Target, a ribbon-helix-helix domain-containing protein from Alphaproteobacteria: MPGPVKRSVMIAGHSTSISLEPPFWDALVAAARAEDIPLNALVAQIDADRVLDPDPPNLASAIRVWLFERACRSQ

Starting binder, a nanobody (VHH): QLQLVESGGGLVQAGGSMRLSCAASGSSSNYIMGWHRQAPGKQRELVAAIADGSTFYDDSVKGRFTISRDNTKNTVYLQMNSLKVEDTAVYYCARLDYGPGIKLYWGQGTQVTVSS

Co-folded model of the target and the binder:
């Protein structure tokens, strides 16, 4: 399986770089589609929740955990 | 089909320590794995997760629990220190394999009981 691929997402006027494995990226795109919001809006929501932690994880890690929780919730 | 087997649960006094193990029967280097817990009458909640060395902890366990992975044994561990009565629950490991076709696997669960 290929490793993480770096992609840019615009968050609050900033270009933010995210390194995700393609299946996680595809799952993130699918989740945004399911929520009927733009991908960058979903990433912004995850990022906003991430920074509420006084010791926040990096954004890619927060996205992976978010997708993991979503998968676990639906099963 | 991959199977997850939890072990290490049991009875422990508050303030004590316990290590849970989750061994997988297959091999894969591309996965995220985590521990969930379910206390009586409560919803199952994520406790800790690990992906490629990055870790996550629920606020209620941060600083007390440590998740780690040993790829040579295809096993994930949850070291639980400074245990509280509130940590009493059935602990389940879950594994999400990210390859062709994302697949989610659950263990059978192991009881952790913390007595005062």
């Amino acid at each position: 399986m290929p490793g993480p691929v770096k992609r840019s997402v615009m968050i609050a006027g900033h270009s933010t770089s995210i390194s995700l494995e393609p299946p996680f990226w595809d799952a993130l795109v699918a989740a945004a589609r399911a929520e009927d919001i733009p991908l960058n809006a979903l990433v912004a929501q995850i990022d906003a929740d991430r920074v509420l932690d006084p010791d926040p994880p990096n954004l890619a890690s927060a996205i992976r955990v978010w997708l993991f929780e979503r998968a676990c919730r639906s099963q | 089909q991959l199977q997850l087997v939890e072990s290490g649960g049991g009875l422990v006094q508050a303030g004590g320590s316990m290590r849970l193990s989750c061994a997988a029967s297959g091999s894969s280097s591309n996965y995220i794995m985590g521990w969930h817990r379910q206390a009586p009458g409560k919803q199952r909640e994520l406790v800790a997760a690990i992906a490629d060395g990055s870790t996550f902890y629920d606020d209620s366990v941060k600083g007390r629990f440590t998740i780690s992975r040993d790829n040579t044994k295809n096993t994930v561990y949850l070291q639980m220190n400074s245990l509280k009565v509130e940590d009493t629950a059935v602990y389940y490991c879950a594994r999400l394999d990210y390859g062709p076709g994302i697949k989610l696997y659950w263990g059978q669960g192991t009881q952790v009981t913390v007595s005062s």

The site is mostly helical. Target residues Pro23, Phe24, Val65, Phe68 and Cys72 offer a hydrophobic surface, with polar Glu21, Asn58, Ser61 and Arg64 nearby. The nanobody meets it with all three CDRs and several framework residues. Numbering is sequential along each chain and follows no antibody scheme. All structures here are models of the complex, and every outcome is predicted from them rather than measured.

## Trial 1: L96I

Leu96 in the binder's CDR3 rests against target Phe24 and Phe68. Swapping it for isoleucine is predicted to weaken binding. The variant cannot be placed reliably on the target, so the cause is uncertain, but branching closer to the backbone may fit these rings poorly.

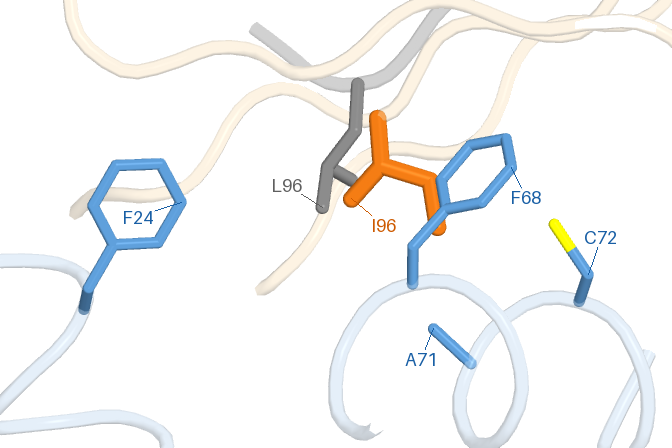
L96I near target Phe24 and Phe68, with the old side chain gray, the new one orange and target residues blue. Throughout, dashed lines are the polar contacts of just the one model drawn; the discussion ignores those that don't recur across predictions.

## Trial 2: Y98F

This edit removes the hydroxyl from CDR3's Tyr98, which contacts target Glu21 and Phe24. Predicted binding is about the same, and the starting design remains the current lead. The new ring touches target Pro23 and Phe24, perhaps trading one contact for a comparable one.

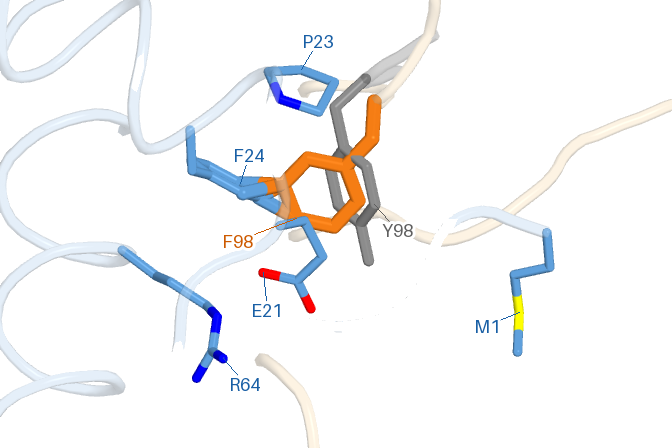
Y98F beside target Glu21, Pro23 and Phe24.

## Trial 3: I32W and A51Q

CDR1's Ile32, lying against target Arg64, Val65 and Phe68, becomes tryptophan, while CDR2's Ala51, with no consistent partner, becomes glutamine. The result is a large predicted loss, with no dependable model of the complex. Either larger side chain could crowd the interface.

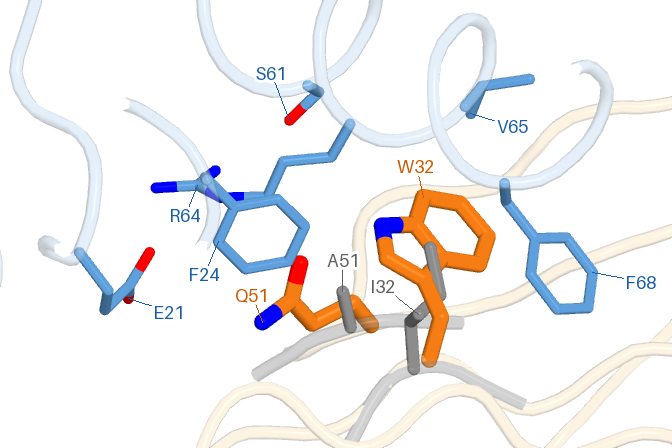
I32W and A51Q with target Ser61, Arg64, Val65 and Phe68.

## Trial 4: S54G

Glycine replaces Ser54, a CDR2 residue hydrogen-bonded to target Ser61. Predicted binding hardly moves, and the edit is not kept. Glycine only grazes that serine, suggesting that the original bond contributes little.

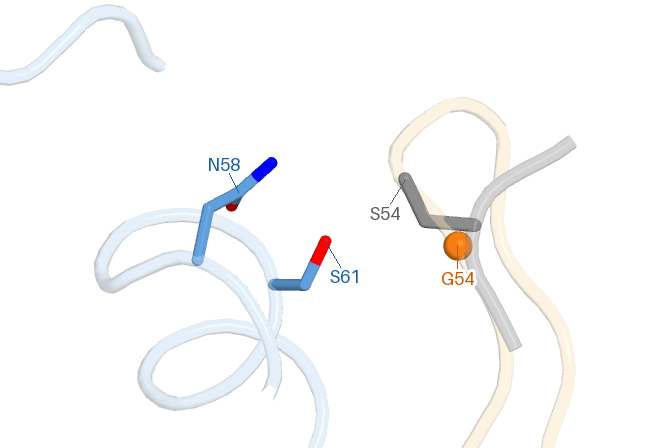
S54G next to target Asn58 and Ser61.

## Trial 5: G34T and L104F

Gly34 in CDR1, which just brushes target Phe68, becomes threonine, and Leu104 in CDR3, against target Cys72 and Gln75, becomes phenylalanine. Together they are predicted to diminish binding sharply. No trustworthy binding arrangement emerges. Added bulk is a plausible cause, though neither edit can be singled out.

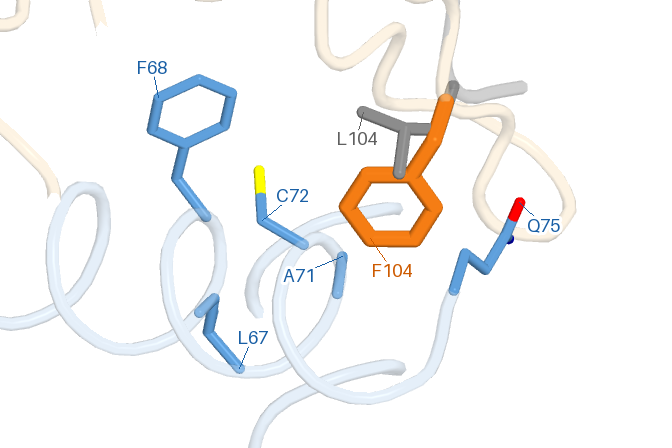
L104F, with the variant overlaid on the earlier pose, near target Phe68, Cys72 and Gln75.

## Trial 6: I32E and S54H

Glutamate replaces binder Ile32, which touches target Arg64, Val65 and Phe68, and histidine replaces binder Ser54, the partner of target Ser61. The pair gives a predicted loss and leaves the binder's placement uncertain. A charge beside hydrophobic residues may be costly even with an arginine nearby, but the histidine could also contribute.

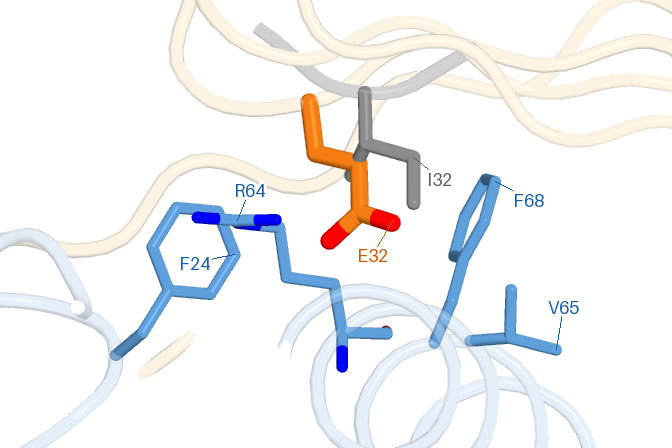
I32E among target Phe24, Arg64, Val65 and Phe68.

## Trial 7: K103R

Lys103 in CDR3, which has no lasting contact with the target, becomes arginine. Predicted binding is essentially unchanged, so the starting design stays. Arginine keeps the charge and likewise finds no steady partner, which probably explains the indifference.

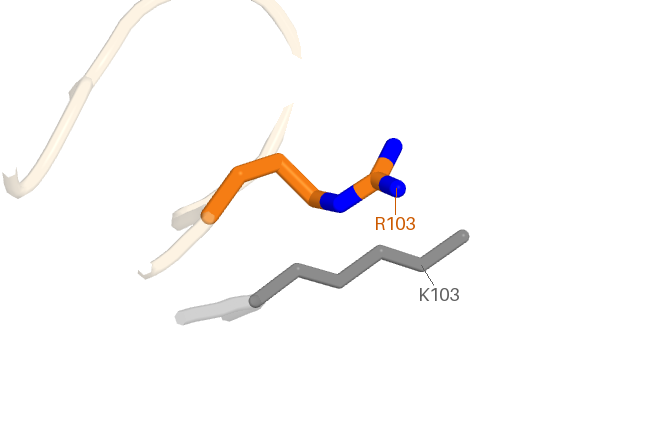
K103R, with no target residue close enough to draw.

## Trial 8: S54E and I102F

Binder Ser54, bonded to target Ser61, becomes glutamate, and CDR3's Ile102, touching target Pro23, becomes phenylalanine. The combination is predicted to strengthen binding and becomes the current lead.

Glu54 lies along target Pro57 and Ser61 and hydrogen-bonds to both the backbone and side chain of target Asn58. Binder Phe102 reaches target Phe24 as well as Pro23. The gain could come from glutamate's longer reach to hydrogen-bond donors in the loop, from the added hydrophobic contact, or from both.

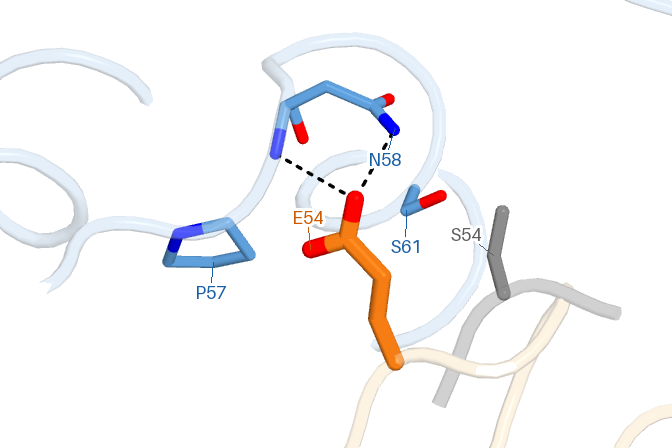
S54E beside target Pro57, Asn58 and Ser61.

## Trial 9: Y98F

Binder Tyr98, still against target Glu21 and Phe24, loses its hydroxyl in the new lead. This time there is a predicted loss. Phe98 touches target Met1 and Phe24, and binder Asn30 and Ile32 pick up target Met1 and Val65 respectively. However, binder Ile32 and Leu96 both lose target Phe24. Poorer coverage of that ring may explain why a previously neutral edit now has a cost.

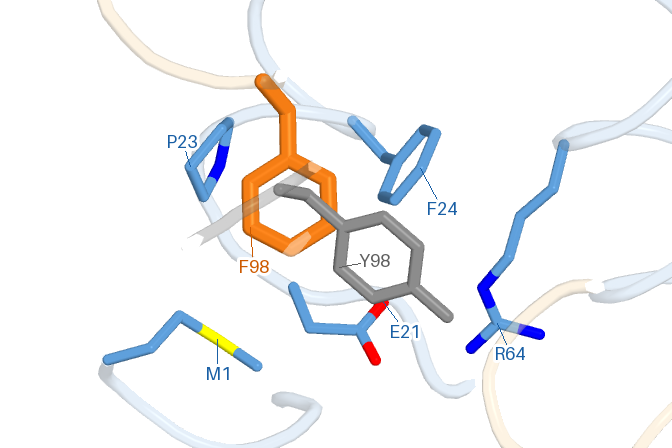
Y98F with target Met1, Glu21 and Phe24.

## Trial 10: G34I and F56W

Binder Gly34, in faint contact with target Phe68, becomes isoleucine, and CDR2's Phe56, resting on target Val65, becomes tryptophan. Binding is predicted to weaken greatly. The nanobody docks differently, with Ile34 against target Phe68 and Trp56 against target Glu21, Phe24 and Arg64. The original arrangement may lack room for one or both replacements.

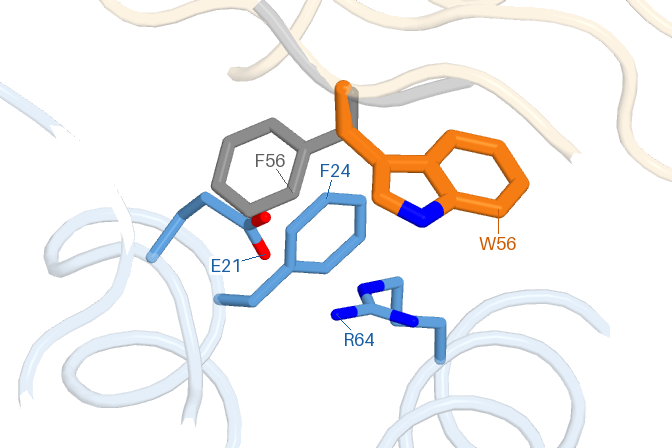
F56W, with the old binder overlaid on the new pose, near target Glu21, Phe24 and Arg64.

## Trial 11: A49M

Methionine replaces CDR2's Ala49, which sits against target Val65 and Phe68. This single edit brings a large predicted loss. Met49 has the same partners, but its neighbors shift. Binder Ile32 loses target Arg64, while binder Glu54 gives up target Pro57 and a bond to Asn58 for bonds to Ser61 and Arg64. The longer side chain probably disturbs a close fit, and the new contacts do not compensate.

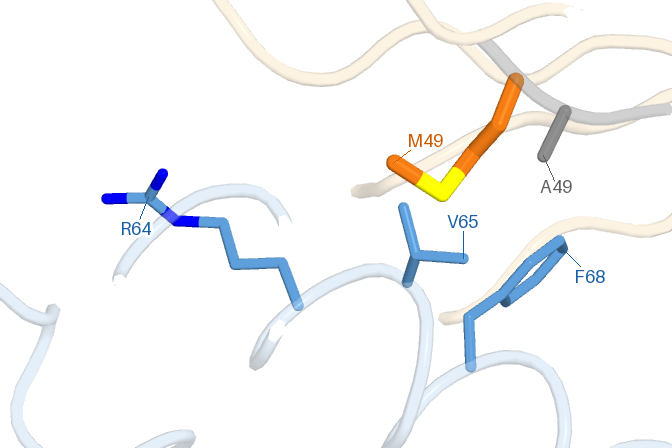
A49M facing target Arg64, Val65 and Phe68.

## Trial 12: A51D

Binder Ala51, now just within reach of target Ser61 and Val65, becomes aspartate. The edit is predicted to boost binding and joins the current lead. Asp51 hydrogen-bonds to target Ser61 and forms a salt bridge with target Arg64, which also gains contact with binder Tyr98. A short acidic side chain seems well matched to two polar partners that alanine's methyl group could not engage.

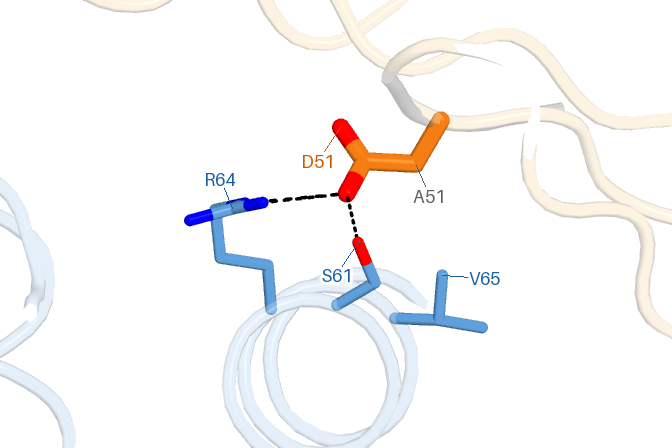
A51D near target Ser61, Arg64 and Val65.

## Trial 13: I32P

Proline replaces binder Ile32, which contacts target Phe24, Arg64, Val65 and Phe68. Predicted binding holds roughly level, and isoleucine stays. Pro32 keeps all those partners except Val65, which binder Ala49 picks up. A compact nonpolar residue appears to be enough here.

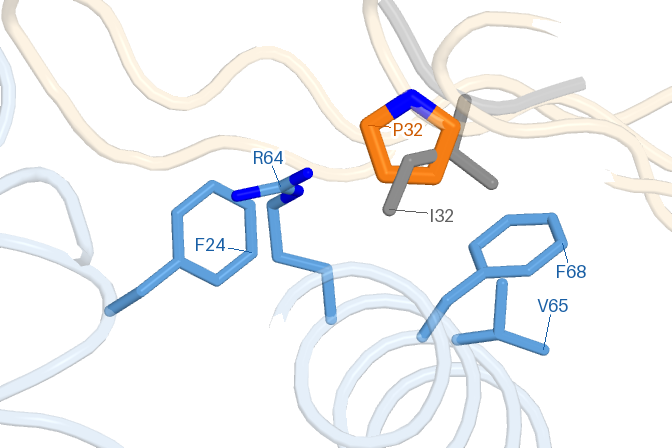
I32P among target Phe24, Arg64, Val65 and Phe68.

## Trial 14: D51S and F56W

Binder Asp51, bonded to target Ser61 and Arg64, becomes serine. Binder Phe56, spanning target Pro57, Ser61, Ala62 and Val65, becomes tryptophan. A steep predicted loss follows. Ser51 makes neither bond and only skims the arginine, while Trp56 retains just the valine. Both changes plausibly hurt, although F56W is never tested alone.

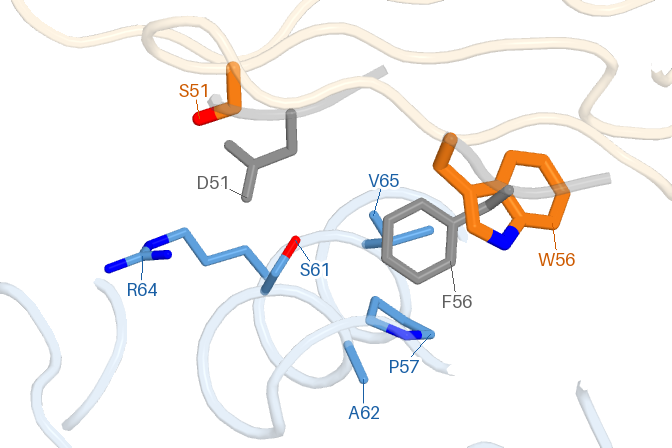
F56W and D51S with target Pro57, Ser61, Arg64 and Val65.

## Trial 15: E54S and Y98F

Binder Glu54, which touches target Pro57 and Ser61 and bonds to Asn58, reverts to serine. Binder Tyr98, which touches target Met1, Glu21 and Phe24 and now hydrogen-bonds to Arg64, becomes phenylalanine. These edits are predicted to diminish binding. Ser54 scarcely reaches the target, and Phe98 keeps the ring contacts without the hydrogen bond. Either missing polar link could account for the result.

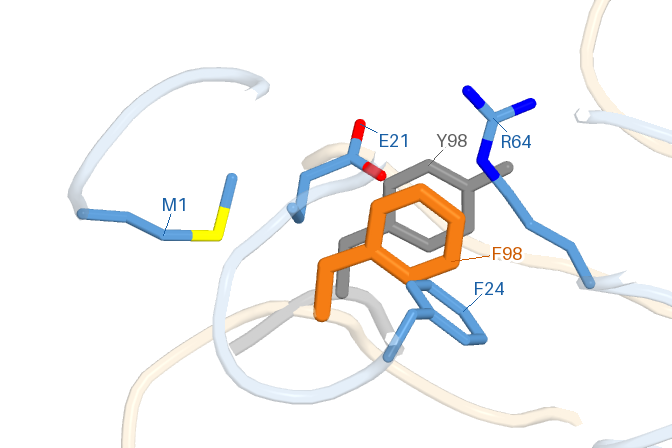
Y98F beside target Met1, Glu21, Phe24 and Arg64.

## Trial 16: F102L

Leucine replaces binder Phe102, which lies against target Pro23, Phe24 and Ala27. The outcome is a predicted gain, and this variant becomes the current lead. Leu102 keeps target Pro23 and Phe24 but drops Ala27, so the contacts alone do not explain the improvement. Leucine may simply fit with less strain.

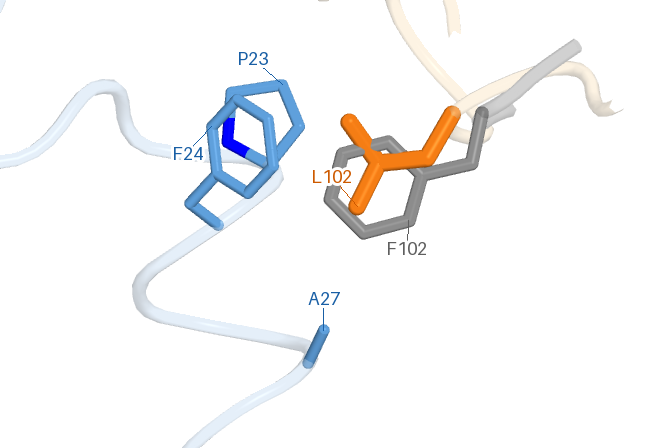
F102L next to target Pro23, Phe24 and Ala27.

## Trial 17: L104Q

Binder Leu104, nestled against target Phe68, Ala71, Cys72 and Gln75, becomes glutamine. This is predicted to weaken binding. Gln104 retains only target Ala71, and the binder's framework Arg44 loses its hydrogen bonds to the backbone of target Cys72 and Gln75. A polar amide likely suits this largely hydrophobic helix end less well than leucine.

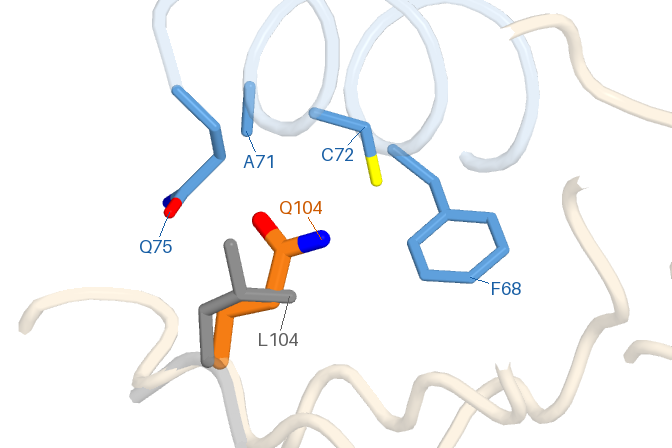
L104Q near target Phe68, Ala71, Cys72 and Gln75.

## The final design

The best design comes from trial 16. It carries A51D, S54E and I102L relative to the start, which together give a large predicted gain and a confidently modeled interface.

Final sequence: QLQLVESGGGLVQAGGSMRLSCAASGSSSNYIMGWHRQAPGKQRELVAAIDDGETFYDDSVKGRFTISRDNTKNTVYLQMNSLKVEDTAVYYCARLDYGPGLKLYWGQGTQVTVSS

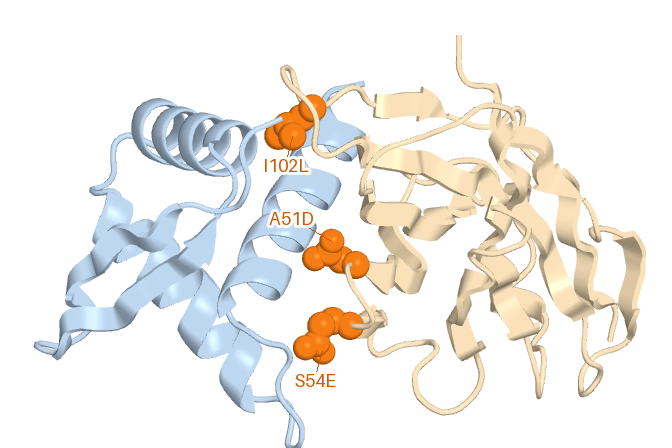
The final complex, with the target pale blue, the binder pale orange and side chains that differ from the start as orange spheres.

## What this target wants

The predictions favor close hydrophobic coverage of target Phe24, Val65, Phe68 and Cys72. Binder Ile32, Ala49, Phe56, Leu96 and Leu104 provide much of it, supported by His36, Ala94 and Trp106. Shape matters within this set: position 49 favors small alanine over methionine, 96 prefers leucine to isoleucine, and 32 accepts either isoleucine or proline. At binder position 102, beside target Pro23 and Phe24, leucine is favored over phenylalanine.

On the polar side, the models favor aspartate at binder position 51 to engage target Ser61 and Arg64, and tyrosine at 98, which also bonds to that arginine. Glutamate at 54 reaches target Asn58, although its benefit is never isolated.

The predictions argue against a long side chain at binder position 49, a polar one at 104, and removing the Tyr98 hydroxyl from the improved designs. Larger residues at 34, tryptophan at 32 or 56, glutamate at 32 and phenylalanine at 104 also deserve caution, though the evidence against them comes only from paired edits.